Client: How does a binder grip a site where arginines and lysines are mixed with hydrophobic patches and exposed backbone? My target is 6,7-dimethyl-8-ribityllumazine synthase from a Dehalococcoidia bacterium.

Target: MVTQEIIGSIDGKGLRIGIAIARFNGTVTRRLLKGALNGLRVHNMLDENISIVWVPGSLELAIVVREMALSGEYDGLIALGCVIRGDTTHYDVVVEQSSSALGNIPLETGIPVVMGVLTVENLQQALSRSGDDRSNKGYYCSETVLEMANLMNDFKAARSR

Starting minibinder, 89 residues: SVEELKESFREIAEEFKDELKQILRELRASGMSDEEIRKIFFELLVDNLMVHLYIEEGGDLDEFDEEEEEALEKAFDVFLKKLEEELDQ

The predicted pose of the binder on its target:
């Protein structure tokens, strides 16, 4: 018999969520943003509790996300971007650098960070993961960030008892 | 208004014109039908317009009504025709 089962709610009421989003491949990343906004609103987030910060590309996401995490103003953060493999060797560098940097921030700050950076082989993959349905990566990120924010708040409340 | 909506759509389409040209080349190369490409492009631009209006003007993310959508389709047809002509040159 397990001692306890703890699962974070996906209710966004009372939470503050920040979104950092890359302008590069903007037609795709704005669709990811639409998905994230829809998911947050479906789960009771008020627009006034959502903040959006734009950066040039995926390499610039982590420094902004880190500043947002350190601010104390957010219960969770989403990073949105799109990196499509091309003829350049820079794809692997962008993917590795951004993923590594974003992954360290929640460990350093205690603030959940959900990586919504599409790393795809071609445009068709990017389009299929940014559509109007729940397969939209931004929508998925919204539910994940809400669950993680609530889970972390539950842990903080338990420590205070 | 419908006229303001069409103007915003044209601004968004022009802002992303170079990216959209590249997307058109890639979708055609993949063998996708012209009808499917047109649908994808319209949806891309409408989604981007919705986000723009939400952020800049306090709009919501609800779908446009029939009059608004018809106006957007007309503006889109003009834009797509110009974009295709530029690629064929």
């Amino acid at each position: 018999m397990v001692t306890q089962e703890i699962i974070g709610s996906i209710d966004g009421k009372g939470l503050r969520i920040g979104i950092a989003i890359a302008r590069f491949n903007g037609t795709v990343t704005r669709r990811l943003l639409k998905g994230a906004l829809n998911g947050l609103r479906v789960h009771n987030m008020l627009d006034e509790n959502i903040s959006i910060v734009w950066v040039p590309g995926s390499l610039e996401l982590a420094i902004v996300v880190r500043e947002m995490a350190l601010s104390g103003e957010y219960d969770g953060l989403i990073a949105l971007g799109c990196v499509i493999r091309g003829d350049t060797t820079h794809y692997d560098v962008v993917v590795e650098q951004s993923s590594s940097a974003l992954g360290n921030i929640p460990l350093e700050t205690g603030i959940p960070v959900v990586m919504g950076v599409l790393t795809v082989e071609n445009l068709q993959q990017a389009l299929s993961r940014s559509g109007d349905d729940r397969s939209n990566k931004g929508y998925y990120c919204s539910e994940t960030v809400l669950e993680m924010a609530n889970l972390m708040n539950d842990f903080k409340a338990a420590r205070s008892r | 208004s419908v006229e303001e909506l069409k103007e915003s759509f044209r601004e968004i389409a022009e802002e992303f014109k170079d990216e959209l040209k590249q997307i058109l080349r890639e979708l055609r190369a993949s063998g996708m039908s012209d009808e499917e490409i047109r649908k994808i492009f319209f949806e891309l631009l409408v989604d981007n317009l919705m986000v723009h209006l939400y952020i800049e003007e306090g709009g919501d993310l609800d779908e446009f009504d029939e009059e608004e959508e018809e106006a957007l389709e007309k503006a889109f047809d003009v834009f797509l025709k110009k974009l295709e002509e530029e690629l064929d040159q």

Consultant: It needs to combine polar pairing with nonpolar packing. The starting binder's first helix meets target Asn25 to Thr27 and Leu123, while its second crosses target Arg31 and Lys34 toward Leu37. All structures and binding effects here are computed, so treat them as plausible estimates rather than measurements.

Client: What do R38K and L44I do?

Consultant: Predicted binding is stronger, and this variant becomes the running best. On the binder's second helix, Ile44 lies against target Arg31 and Leu127, as leucine does, while position 38 has no stable contact. Nearby binder Asn48 and Val51 gain packing, so the helix may sit better, but neither substitution can be credited alone.

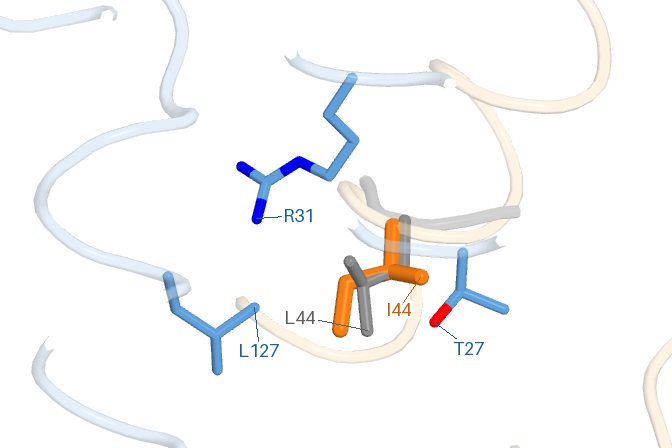
L44I near target Thr27, Arg31 and Leu127, with the old side chain gray, the new one orange and the target blue. These views use one predicted model apiece and draw its polar contacts as dashes; the text follows the consensus of the predictions, so the two can differ.

Client: And Y54S with L61H?

Consultant: Predicted binding is much weaker. Binder Tyr54 and loop residue Leu61 both cover target Leu37, and the tyrosine hydrogen-bonds to target Asp47. Serine bonds to target Arg41 instead, and histidine finds no lasting partner. Uncovering Leu37 from both positions may be the cost.

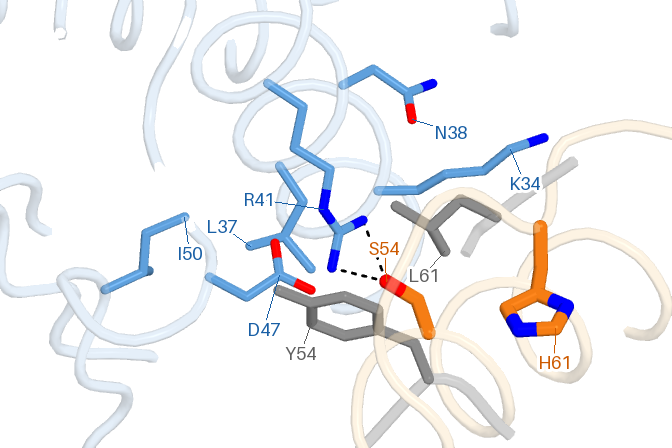
Y54S and L61H near target Leu37, Arg41 and Asp47.

Client: What about F16L, E26R and L27I?

Consultant: This first-helix set is computed to be unfavorable. Binder Phe16 rests on target Gly26, Thr27 and Arg30, a surface leucine only grazes, and binder Ile27 loosens the contact with target Leu123. Binder Arg26 turns a repulsion with target Asp87 into a salt bridge, which apparently cannot repay the lost packing.

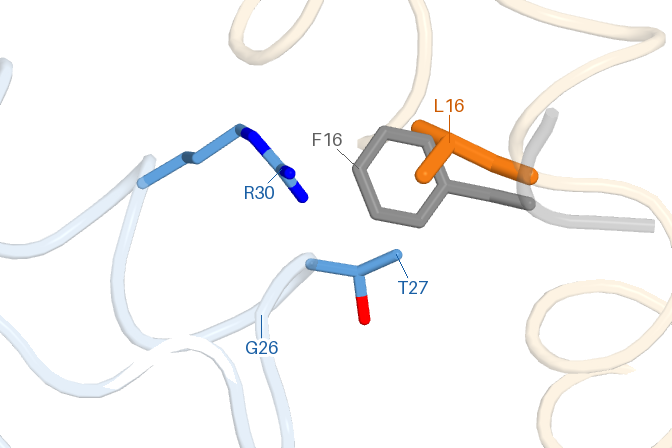
F16L beside target Gly26, Thr27 and Arg30.

Client: How does K82E fare?

Consultant: It weakens predicted binding. Neither side chain at this third-helix position holds the target. Contacts shift elsewhere, with binder Glu19 and Asn48 losing hydrogen bonds to the target backbone, but nothing local explains why.

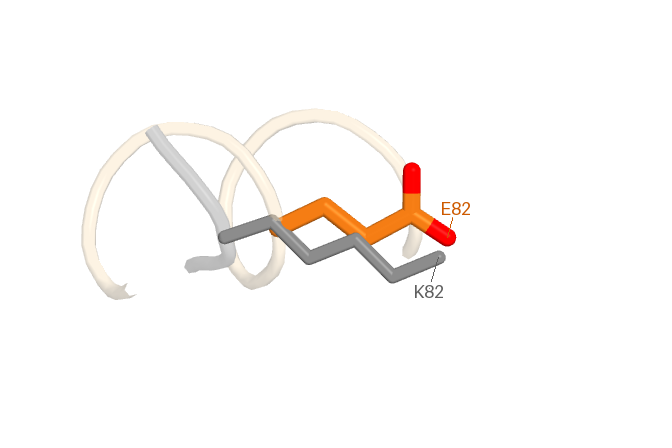
K82E, with no target residue close enough to draw.

Client: What happens with E15K, E19R and D47N?

Consultant: Predicted binding is far weaker, with no reliable placement of the binder. In the running best, binder Glu19 hydrogen-bonds to target Gly26 and Thr27, binder Asp47 forms salt bridges with target Arg31 and Lys34, and binder Glu15 has no regular partner. Removing acids that face backbone and basic groups probably hurts, though the effects cannot be separated.

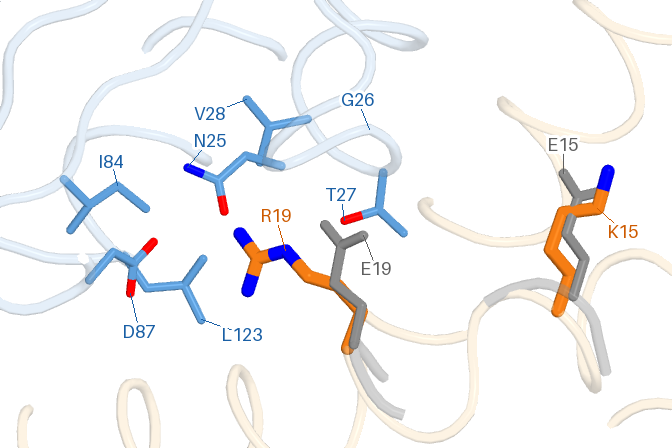
E19R and E15K overlaid on the earlier pose, near target Asn25, Gly26 and Thr27.

Client: And E63D?

Consultant: Predicted binding is essentially unchanged, so Glu63 stays. This binder loop acid makes no lasting target contact at either length.

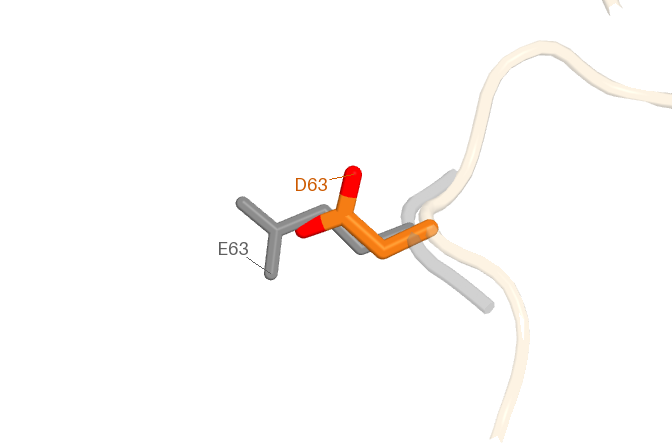
E63D, with no target residue within drawing range.

Client: What about S30P, E43K and N48V?

Consultant: Together they are computed to be favorable, and all enter the running best. Binder position 43 goes from brushing target Arg31 to a salt bridge with target Asp132, despite the like charge of target Lys34 nearby. Binder Val48 keeps packing against target Thr27 without asparagine's backbone hydrogen bond, and binder Pro30 gives up a faint contact with target Gln124. The new charge pair may help, but it is not tested alone.

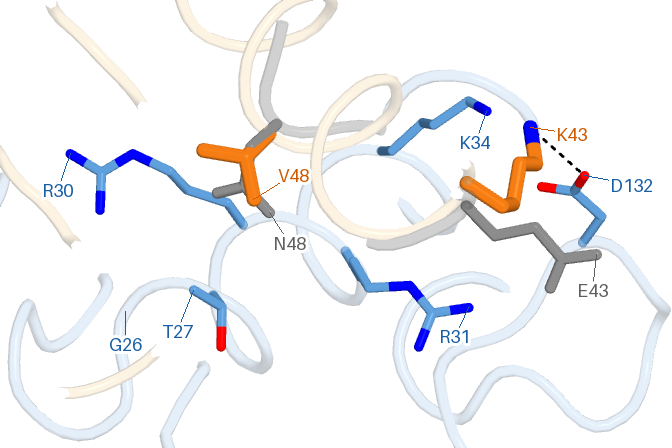
N48V and E43K near target Thr27, Lys34 and Asp132.

Client: What does H52E do?

Consultant: It leaves predicted binding about level and is not kept. Unlike histidine, binder Glu52 reaches target Arg30 and forms a salt bridge. An exposed pair may gain little over the same charges in water.

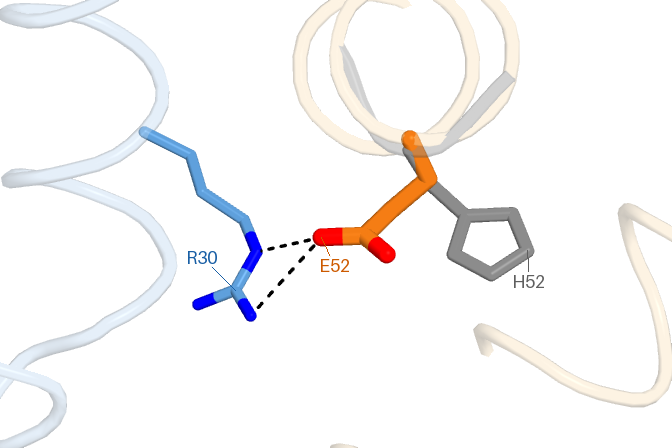
H52E beside target Arg30.

Client: How about E19L, I23N and L27W?

Consultant: These are computed to be strongly unfavorable, and no dependable complex emerges. Leucine cannot make binder Glu19's side-chain hydrogen bonds, and asparagine puts a polar group where binder Ile23 meets target Thr27 and Leu123. Tryptophan adds bulk where binder Leu27 skims target Gln124 and Leu127. Any of these could contribute.

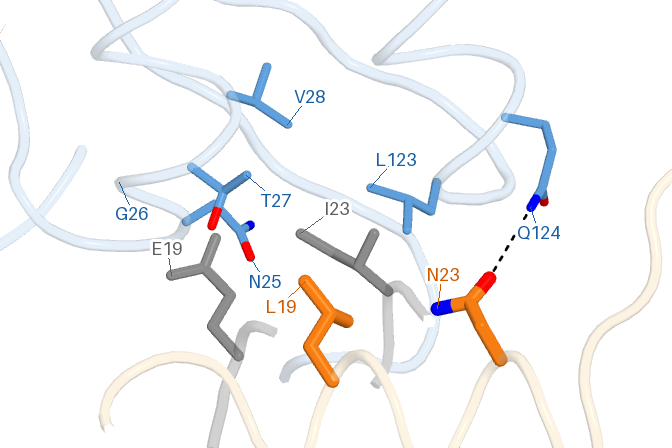
E19L and I23N near target Gly26, Thr27 and Leu123.

Client: And F41I?

Consultant: Predicted binding is stronger, and Ile41 joins the running best. Neither residue at this second-helix position steadily touches the target. Binder Ile44 gains packing against target Thr27, while binder Val51 loses target Arg30. The benefit is presumably indirect, perhaps through how the binder's helices fit together.

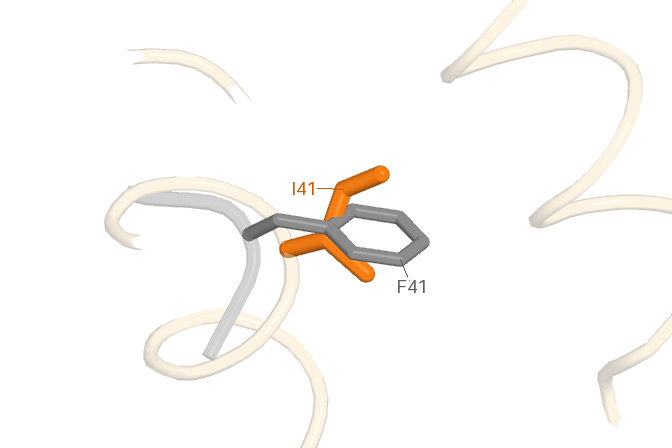
F41I, with no target residue near enough to show.

Client: What comes of K43H, Y54V and I55F?

Consultant: Much weaker predicted binding. Binder His43 has a hydrogen bond to target Asp132 in place of the salt bridge, and binder Val54 loses tyrosine's contacts with target Leu37 and Asp47. Binder Phe55 extends beyond target Ile52 to Leu33 and Trp54, but that broader contact either fails to compensate or itself fits poorly.

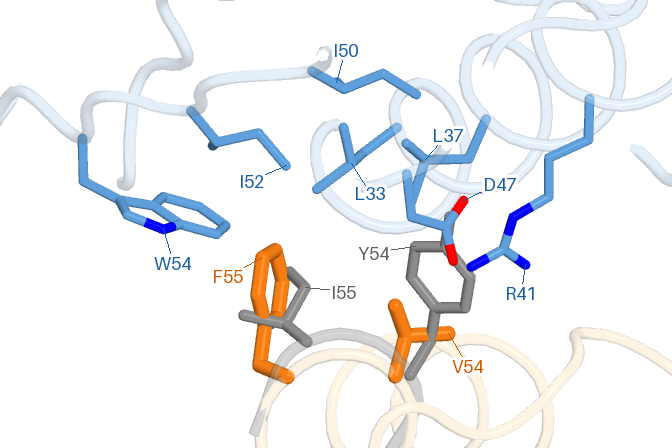
I55F and Y54V near target Leu33, Leu37, Ile52 and Trp54.

Client: What about I44Q with D47F?

Consultant: The pair is computed to be highly unfavorable, and the binder shifts. Its Gln44 leaves target Thr27, Arg31 and Leu127 for Phe24 and Ile84. Its Phe47 settles around target Ile84 and Leu123, without aspartate's salt bridges to Arg31 and Lys34. The replaced residues probably help hold the second helix in register.

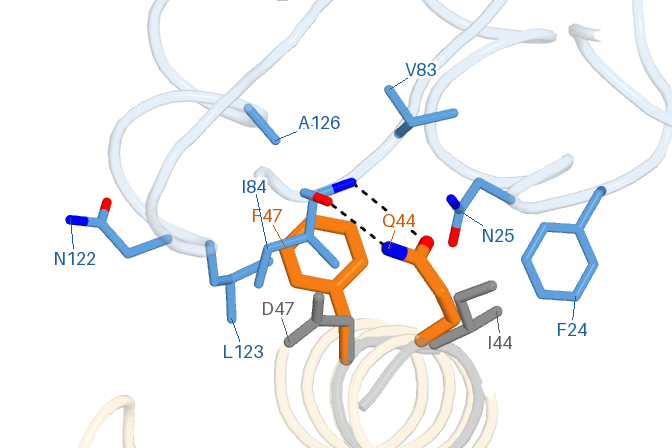
D47F and I44Q near target Phe24, Ile84 and Leu123, with the old binder overlaid on the new pose.

Client: And I23G, I44H and I55S?

Consultant: Predicted binding is far weaker, and the placement is too uncertain to assign new contacts. The binder's Ile23 covers target Leu123, its Ile44 the patch around target Leu127, and its Ile55 target Ile52. Stripping nonpolar packing across the interface is a likely cause, and glycine may also loosen the first helix.

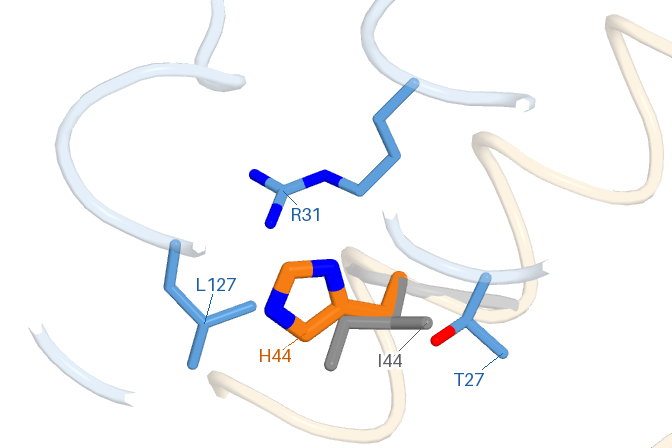
I44H overlaid on the earlier pose, beside target Thr27, Arg31 and Leu127.

Client: What does Y54F do alone?

Consultant: Predicted binding hardly moves, so tyrosine stays. Phenylalanine still lies against target Leu37 and Asp47 but lacks the hydroxyl's hydrogen bond, suggesting that this bond adds little.

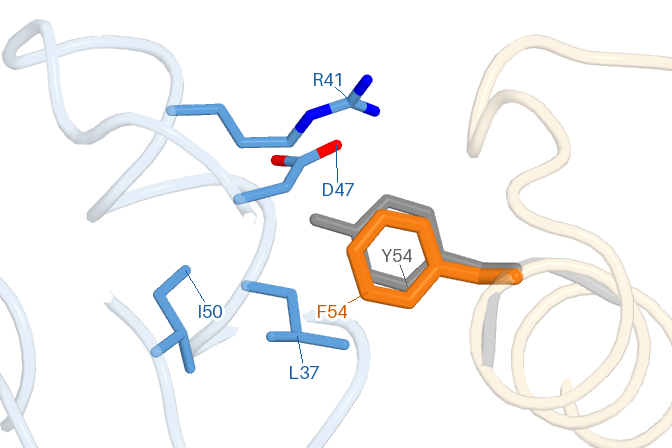
Y54F beside target Leu37 and Asp47.

Client: And Y54H with E70A?

Consultant: The variant is computed to be roughly neutral and is not adopted. Binder His54 keeps the hydrogen bond to target Asp47 but loses tyrosine's packing. Position 70, on the binder's third helix, has no stable target contact either way.

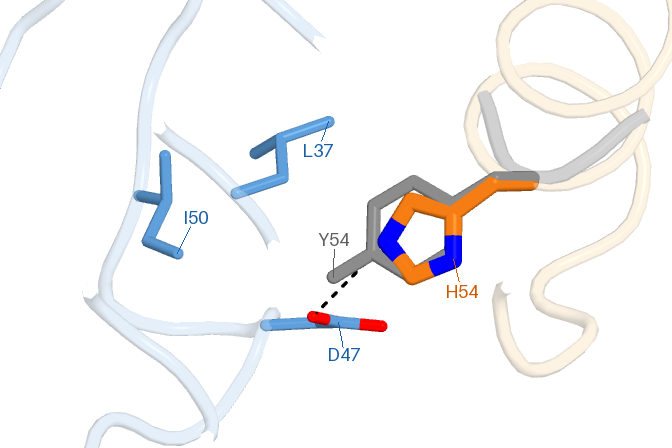
Y54H near target Leu37, Asp47 and Ile50.

Client: How about E26D with Y54A?

Consultant: Predicted binding is about the same, and the running best stands. Binder Asp26 only brushes target Leu123, where glutamate packs, and binder Ala54 loses the ring's contacts. The binder's loop may compensate, as its Gly59 backbone bonds to target Arg41 and its Leu61 meets target Lys34. The ring thus looks dispensable, so the losses with Y54S and Y54V may reflect their accompanying substitutions or those particular side chains.

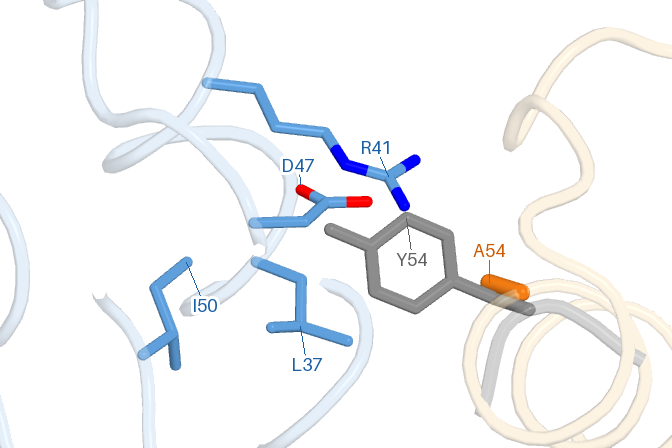
Y54A near target Leu37, Arg41 and Asp47.

Client: What do E19Y and V48T do?

Consultant: They make predicted binding much weaker, leaving the binder without a trustworthy position on the target. Tyrosine puts a bulky, neutral ring where binder Glu19's carboxylate hydrogen-bonds to the backbone of target Gly26 and Thr27. Threonine adds a hydroxyl where binder Val48 rests against target Thr27 and Arg30. Every variant replacing Glu19 fares badly, which suggests that it anchors the first helix, though it is never changed alone.

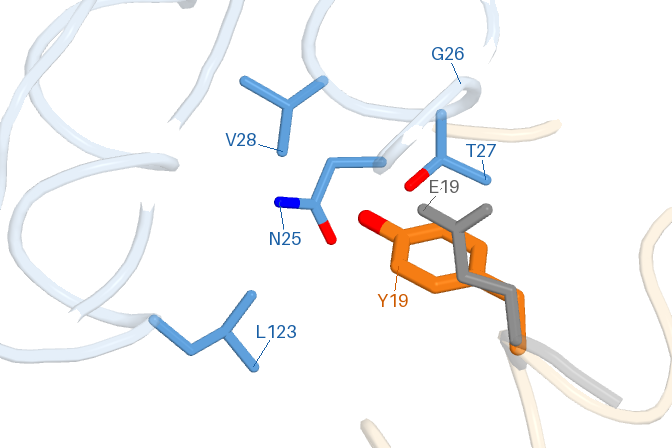
E19Y overlaid on the earlier pose, near target Asn25, Gly26 and Thr27.

Client: Which design is best overall?

Consultant: The one carrying R38K, L44I, S30P, E43K, N48V and F41I. Its predicted binding is much stronger than the starting design's, and its interface is modelled with confidence.

Its sequence: SVEELKESFREIAEEFKDELKQILRELRAPGMSDEEIKKIIFKILVDVLMVHLYIEEGGDLDEFDEEEEEALEKAFDVFLKKLEEELDQ

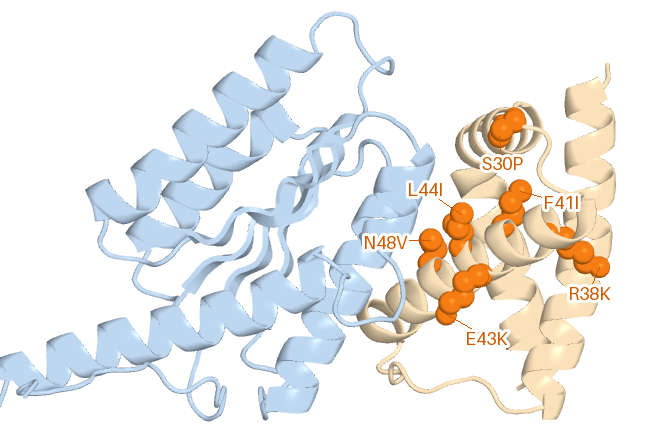
The whole complex, target pale blue and binder pale orange, with side chains that differ from the start as orange spheres.

Client: What does this target want from a binder?

Consultant: The predictions favor acidic anchors amid nonpolar packing. Binder Glu19 hydrogen-bonds at target Gly26 and Thr27, and binder Asp47 pairs with target Arg31 and Lys34, while a lysine at binder position 43 complements target Asp132. Around them, the favored binder has an aromatic ring at 16, branched hydrophobic residues at 23, 44, 48 and 55, and leucine at 61. Most of this evidence comes from grouped substitutions, although isoleucine at 41, away from the contact surface, is computed to be favorable alone.

Binder position 54 tolerates several side chains, and an extra salt bridge from 52 brings no computed gain. The predictions argue against removing the acidic anchors, making the packing residues polar, or assuming that a charge reversal away from the interface is harmless.